Interviewer: What surface does this minibinder cover?

Designer: A patch of loops and neighbouring helices on an archaeal phosphoribosyltransferase domain-containing protein, where hydrophobic side chains lie among polar and charged ones.

Interviewer: The target's sequence is: MYSYENRTEAGQVLAKKLKDNRFETRPVVLAIPNGGIPVGVEIAETLAAELDVIIVRKLQVPGNTEAGFGALTSQGSLLLNERLVRSIGLNQHQIDSVVKQTQEQIEKRKADYRGLVGIVDPTGKDVILVDDGLASGYTMMAAIESVKGLRPNSIIVAVPTASSSAANLVKGSGSVLICPRIESGFIFAVANAYKKWYDVPDSEVIDILEEFRK

The 65-residue binder starts as: SGLDEEDEAQIEEVVKELDGYSKDMAIAIAFDAFIANQDPKMDDFYASLIKQTIAHVEERDRRRQ

Backbone model:
Amino acid sequence: MYSYENRTEAGQVLAKKLKDNRFETRPVVLAIPNGGIPVGVEIAETLAAELDVIIVRKLQVPGNTEAGFGALTSQGSLLLNERLVRSIGLNQHQIDSVVKQTQEQIEKRKADYRGLVGIVDPTGKDVILVDDGLASGYTMMAAIESVKGLRPNSIIVAVPTASSSAANLVKGSGSVLICPRIESGFIFAVANAYKKWYDVPDSEVIDILEEFRK
Amino acid sequence: SGLDEEDEAQIEEVVKELDGYSKDMAIAIAFDAFIANQDPKMDDFYASLIKQTIAHVEERDRRRQ
Repeated sequence: MYSYENRTEAGQVLAKKLKDNRFETRPVVLAIPNGGIPVGVEIAETLAAELDVIIVRKLQVPGNTEAGFGALTSQGSLLLNERLVRSIGLNQHQIDSVVKQTQEQIEKRKADYRGLVGIVDPTGKDVILVDDGLASGYTMMAAIESVKGLRPNSIIVAVPTASSSAANLVKGSGSVLICPRIESGFIFAVANAYKKWYDVPDSEVIDILEEFRK
Repeated sequence: SGLDEEDEAQIEEVVKELDGYSKDMAIAIAFDAFIANQDPKMDDFYASLIKQTIAHVEERDRRRQ
């Protein structure tokens, strides 16, 4: 059932696959926190790339902290699934409230990581967007839109596992996808690819970034 | 309706498999499936999956209180 012992091993597998890519610049790994950071650091170390964070959060369905109907980035890229919004009956007031709450969560994440994130300028560079997996793909699609706005040289999306639908969504954006494990079916959870799965704490993110920047 | 007998059987099978997840994770899986789906003709299927997943895990957790 699982393909990887943990996020570190998954990152090492991705890094090996990315060695075959030709980069025109020293690449920049932008990892989505928190789960993307342990994956992204392995890639950055192997490729001698730069490492930074791109803060993206789900727009949470009211009453459920794990379910989302869209995504928002720290740069203000907003992605909504209009069909889902209609299907669950969210009105504009509810959407605006969730967006505001999500903006506050993003600002808190930025403050918690102050001095460790937002250091690398991706303009004109080969960018590798990393997460620990793609379920719906919306957090990654929002990240892609934010990075495109910064005019990079190229964008590669590298994730250890994805639903086939999310993989197709990313490919349809014009981004190159590196994903060793793509699964079809109605049930997909990123955790299913990993033997050891846990919520990555802020302290682990801080430790990784501090060590990498030494 | 937009869902036939085979659709309802498939939804029931998926909901049963989701019983192995926490309430929050089961609901998240169902919503993520809707979002990842690119075929609007399947919207009724995934909307029903969401509804039935929520009903199932809330009833399951009520019984455990």

What kind of evidence do we have?

Designer: All structures and binding outcomes here are computed, not measured. Each mutant is built on the best design so far, the incumbent, and compared with it.

Interviewer: How does the binder take D24→H with D43→W?

Designer: D24, in helix 2, touches the target's E66, while D43, in helix 3, forms a salt bridge with its R83. The mutant ranks far lower, with no reliable bound structure. Trading a charge pair for a bulky ring may contribute.

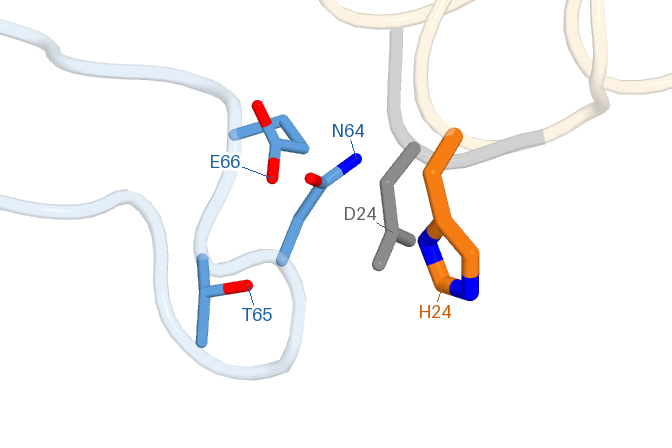
D24→H beside target N64, T65 and E66, with the old side chain gray, the new one orange and target residues blue. Here and below, any dashes link polar atoms that lie close in one sampled model; the text follows the consensus of the predictions, so the two can differ.

Interviewer: What about N37→R with F45→W?

Designer: The backbone of loop residue N37 hydrogen-bonds to target R83, and F45, in helix 3, lies against target F186. These mutations are predicted to diminish binding sharply. No dependable pose emerges, but arginine could repel R83, or tryptophan could crowd F186.

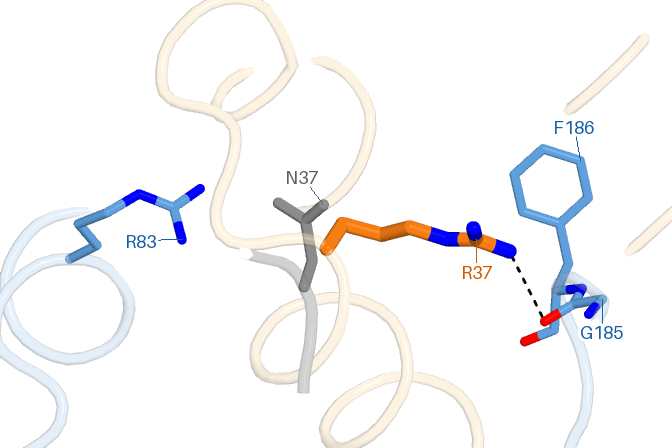
N37→R with target R83, G185 and F186.

Interviewer: And F31→H with I35→R?

Designer: Both sit in helix 2. F31 meets the target's V61, A67, L84 and I88, and I35 its N81, L84, S136 and Y138. This mutant ranks much lower and cannot be placed confidently. Polar side chains probably suit this largely hydrophobic patch poorly.

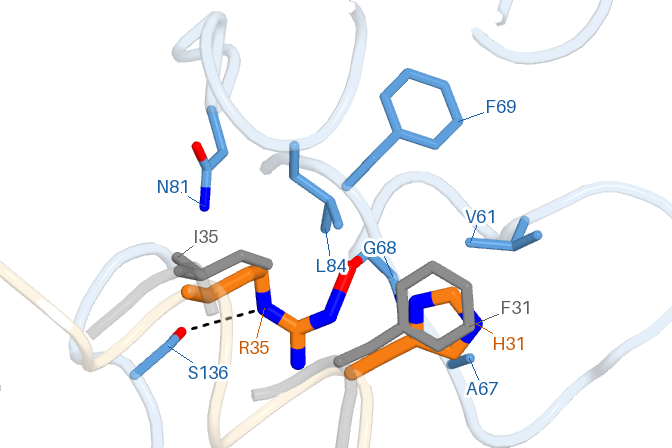
F31→H and I35→R among target V61, A67, N81, L84 and S136.

Interviewer: What does I29→P do alone?

Designer: I29 rests against target I187 and A189. Predicted binding drops steeply, leaving no trustworthy pose. Proline lacks the backbone hydrogen that helical bonding needs, so it likely distorts helix 2.

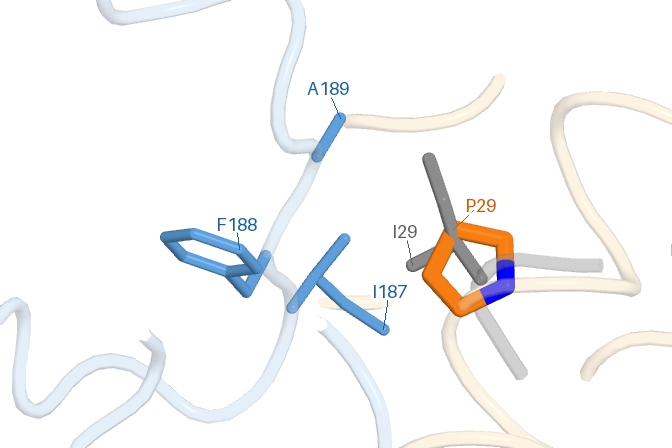
I29→P near target I187, F188 and A189.

Interviewer: How about L18→V with F34→W?

Designer: L18, in helix 1, touches target I187, and F34, in helix 2, covers target R83, L84 and S87. The pair ranks far lower, and its placement is uncertain. Valine may be too short, or tryptophan too large.

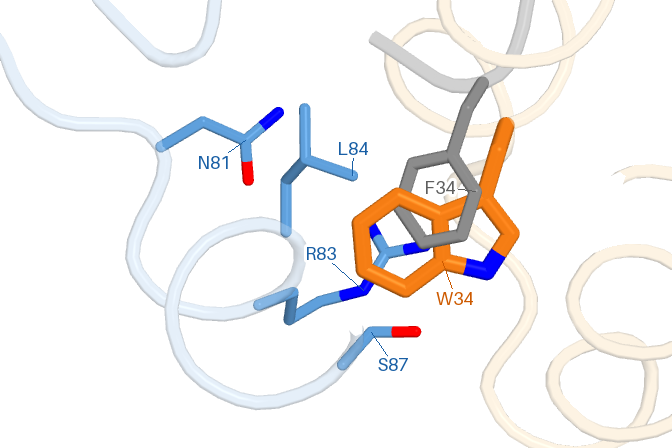
F34→W beside target N81, R83, L84 and S87.

Interviewer: And Q10→L with A36→L?

Designer: Q10, in helix 1, contacts target F186, while A36, in helix 2, grazes target A135, S136 and S165. The mutant ranks lower, so the start remains the incumbent. L10 keeps F186, and L36 presses on target S136, S165 and A166. Binder D24 gains a hydrogen bond to target T65, but binder D32 loses target A135. The added bulk may shift helix 2.

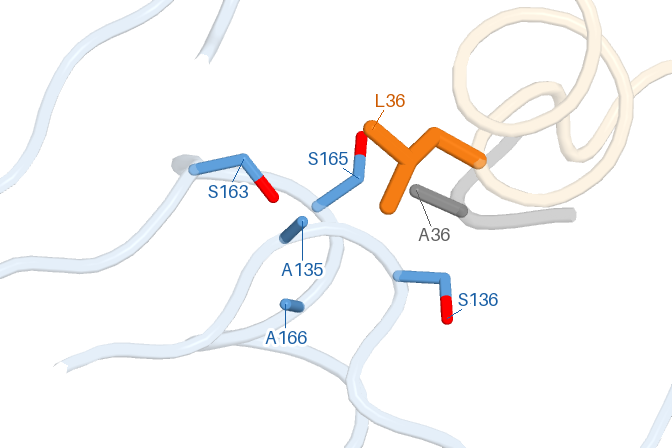
A36→L with target A135, S136, S165 and A166.

Interviewer: What happens with D24→G and D43→E?

Designer: These aspartates meet target E66 and R83, respectively. This mutant ranks higher and becomes the incumbent. G24 only brushes E66, and E43 touches R83 without the salt bridge. The binder's I35 gains a backbone hydrogen bond to target N81, while its P40 leaves R83. Removing a negative charge beside E66 may help, though neither mutation is isolated.

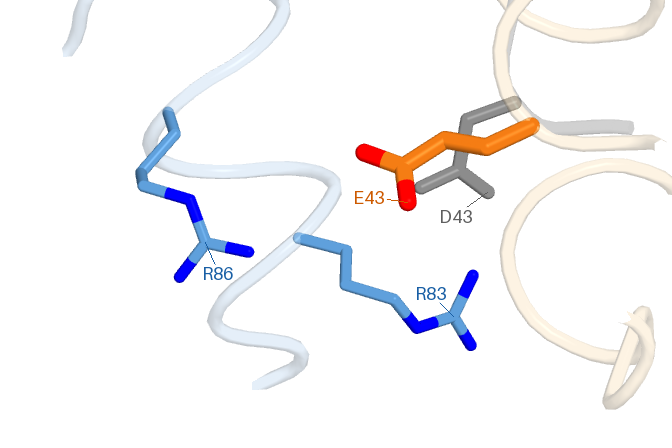
D43→E near target R83 and R86.

Interviewer: And F31→Y with E43→D?

Designer: F31 occupies the hydrophobic patch around target L84, and E43 leans on target R83. The pair is predicted to boost binding, and both carry forward. Y31 keeps phenylalanine's partners, and D43 restores the salt bridge. Binder D32 loses target A135 and S136, and binder I35 loses its backbone hydrogen bond. The bridge or the new hydroxyl might outweigh those losses.

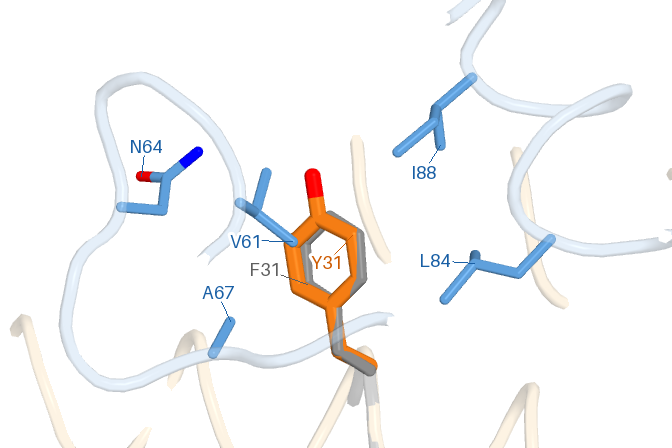
F31→Y among target V61, A67, L84 and I88.

Interviewer: How does Y21→F with I50→T fare?

Designer: Loop residue Y21 touches target I187 and hydrogen-bonds to target N192. I50, in helix 3, scarcely reaches target L84. The mutant ranks far lower, without a credible pose. Phenylalanine lacks tyrosine's hydrogen-bonding hydroxyl, and threonine may loosen the binder's own fold, so either could be responsible.

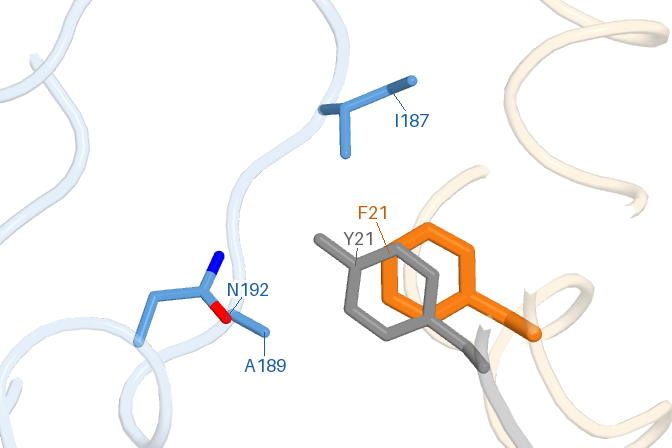
Y21→F beside target I187, A189 and N192.

Interviewer: What about I35→M alone?

Designer: I35 sits against target N81, L84, S136 and Y138. Methionine ranks higher, giving a new incumbent. It keeps those partners, adds target G68 and F69, and regains the backbone hydrogen bond to N81. Binder D32 returns to target A135 and S136, and binder A36 settles against S136. A longer, flexible, unbranched side chain probably fills this pocket better.

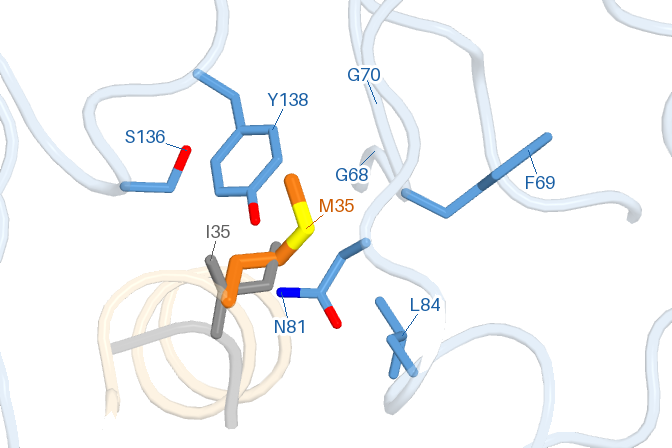
I35→M among target G68, F69, N81, L84, S136 and Y138.

Interviewer: And G24→H with N37→E?

Designer: G24 skims target E66, and N37's backbone bonds to target R83. Together the mutations are predicted to diminish binding greatly. H24 contacts E66, E37 keeps the backbone bond, and binder P40 loses R83. These modest changes don't explain so large a drop.

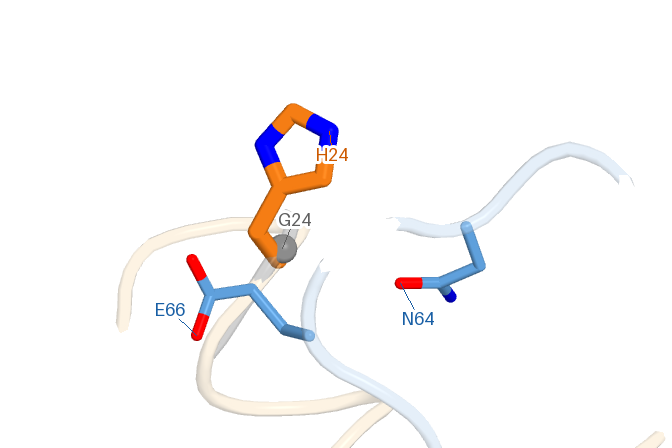
G24→H near target N64 and E66.

Interviewer: What of Y31→H with D43→E?

Designer: Y31 spans target V61, A67, L84 and I88, while D43 pairs with target R83. The mutant ranks lower. H31 loses V61 and I88, and E43 touches R83 without bridging. Binder A36 gains target S165, but binder I27 and P40 lose target N64 and R83, respectively. Reduced hydrophobic coverage is a plausible cost, as is the missing bridge.

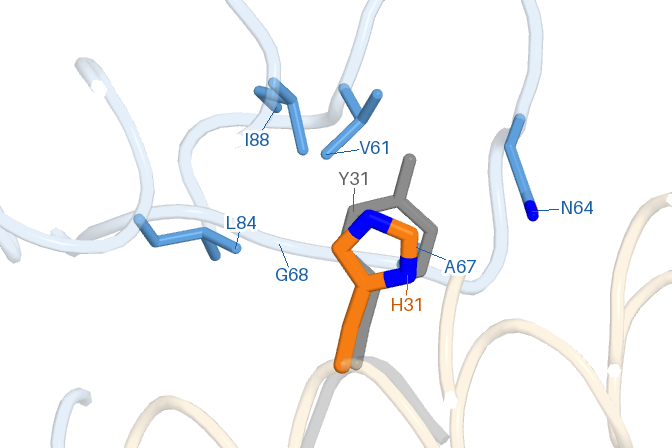
Y31→H with target V61, A67, L84 and I88.

Interviewer: And G24→S with I27→G?

Designer: G24 has little contact with target E66, and I27, also in helix 2, rests on target N64. This combination is predicted to diminish binding. S24 touches E66 and makes a backbone hydrogen bond to N64, which G27 hardly reaches. Binder M25 and A28 gain target E66 and A67, respectively. Losing isoleucine's bulk and helical stability may outweigh the gains.

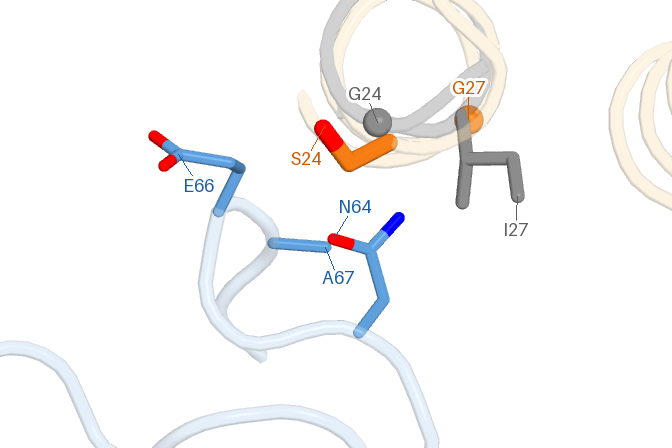
G24→S and I27→G beside target N64, E66 and A67.

Interviewer: How about M35→F with D39→N?

Designer: M35 fills the pocket reaching target G68 and F69, while loop residue D39 grazes target R83. The mutant ranks much lower, with no reliable placement. A rigid ring may not fit where methionine bends, though the lost charge could also matter.

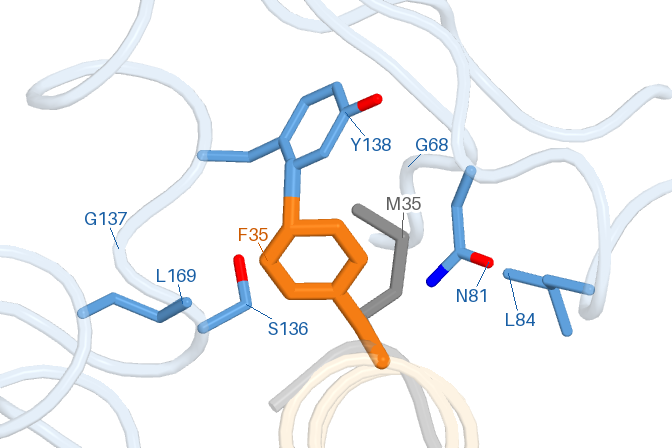
M35→F among target G68, N81, L84, S136 and Y138.

Interviewer: And D32→N with Y46→E?

Designer: D32, in helix 2, meets target A135 and S136, and Y46, in helix 3, lies against target F186. Predicted binding falls sharply, and the pose is uncertain. Glutamate is probably a poor partner for F186's ring, but asparagine may share the blame.

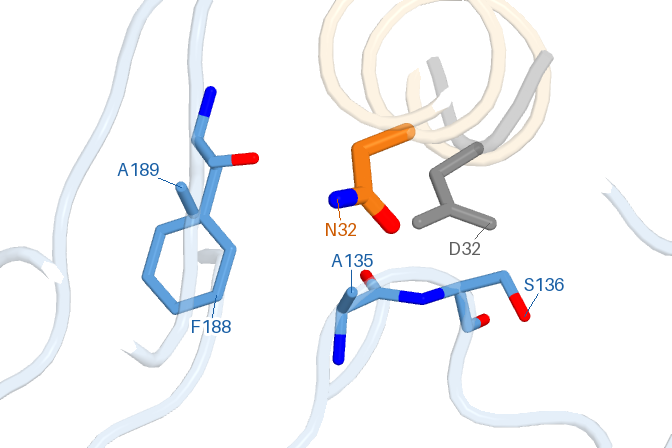
D32→N laid onto the earlier design's pose, near target A135, S136, F188 and A189.

Interviewer: Which design ranks highest overall?

Designer: The one carrying D24→G, F31→Y and I35→M. It ranks far above the start, with a confidently predicted interface.

Its sequence is: SGLDEEDEAQIEEVVKELDGYSKGMAIAIAYDAFMANQDPKMDDFYASLIKQTIAHVEERDRRRQ

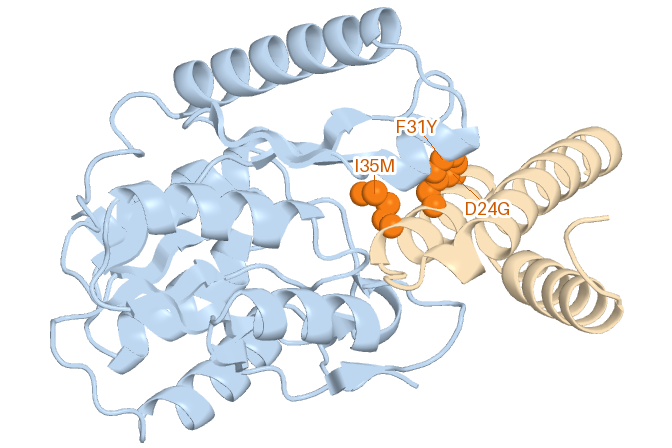
The whole final complex, with the target pale blue, the binder pale orange and side chains that differ from the start as orange spheres.

Interviewer: What does this target want from a binder?

Designer: The predictions favor an intact helix 2 bearing hydrophobic side chains. That means tyrosine or phenylalanine at 31 against target V61 and I88, phenylalanine at 34 over target L84, and flexible methionine at 35 reaching target G68 and F69. Only methionine's benefit is shown in isolation.

The favored design also surrounds the target's F186 and I187 with the binder's V14, L18, I29, F45 and Y46. It has glycine at 24 near target E66, tyrosine at 21 bonding to target N192, and aspartate at 43 pairing with target R83.

The predictions argue against proline at 29. Less certainly, because these mutations come in pairs, they disfavor histidine at 24 or 31, arginine or phenylalanine at 35, tryptophan at 34, 43 or 45, and the charged replacements at 37 and 46.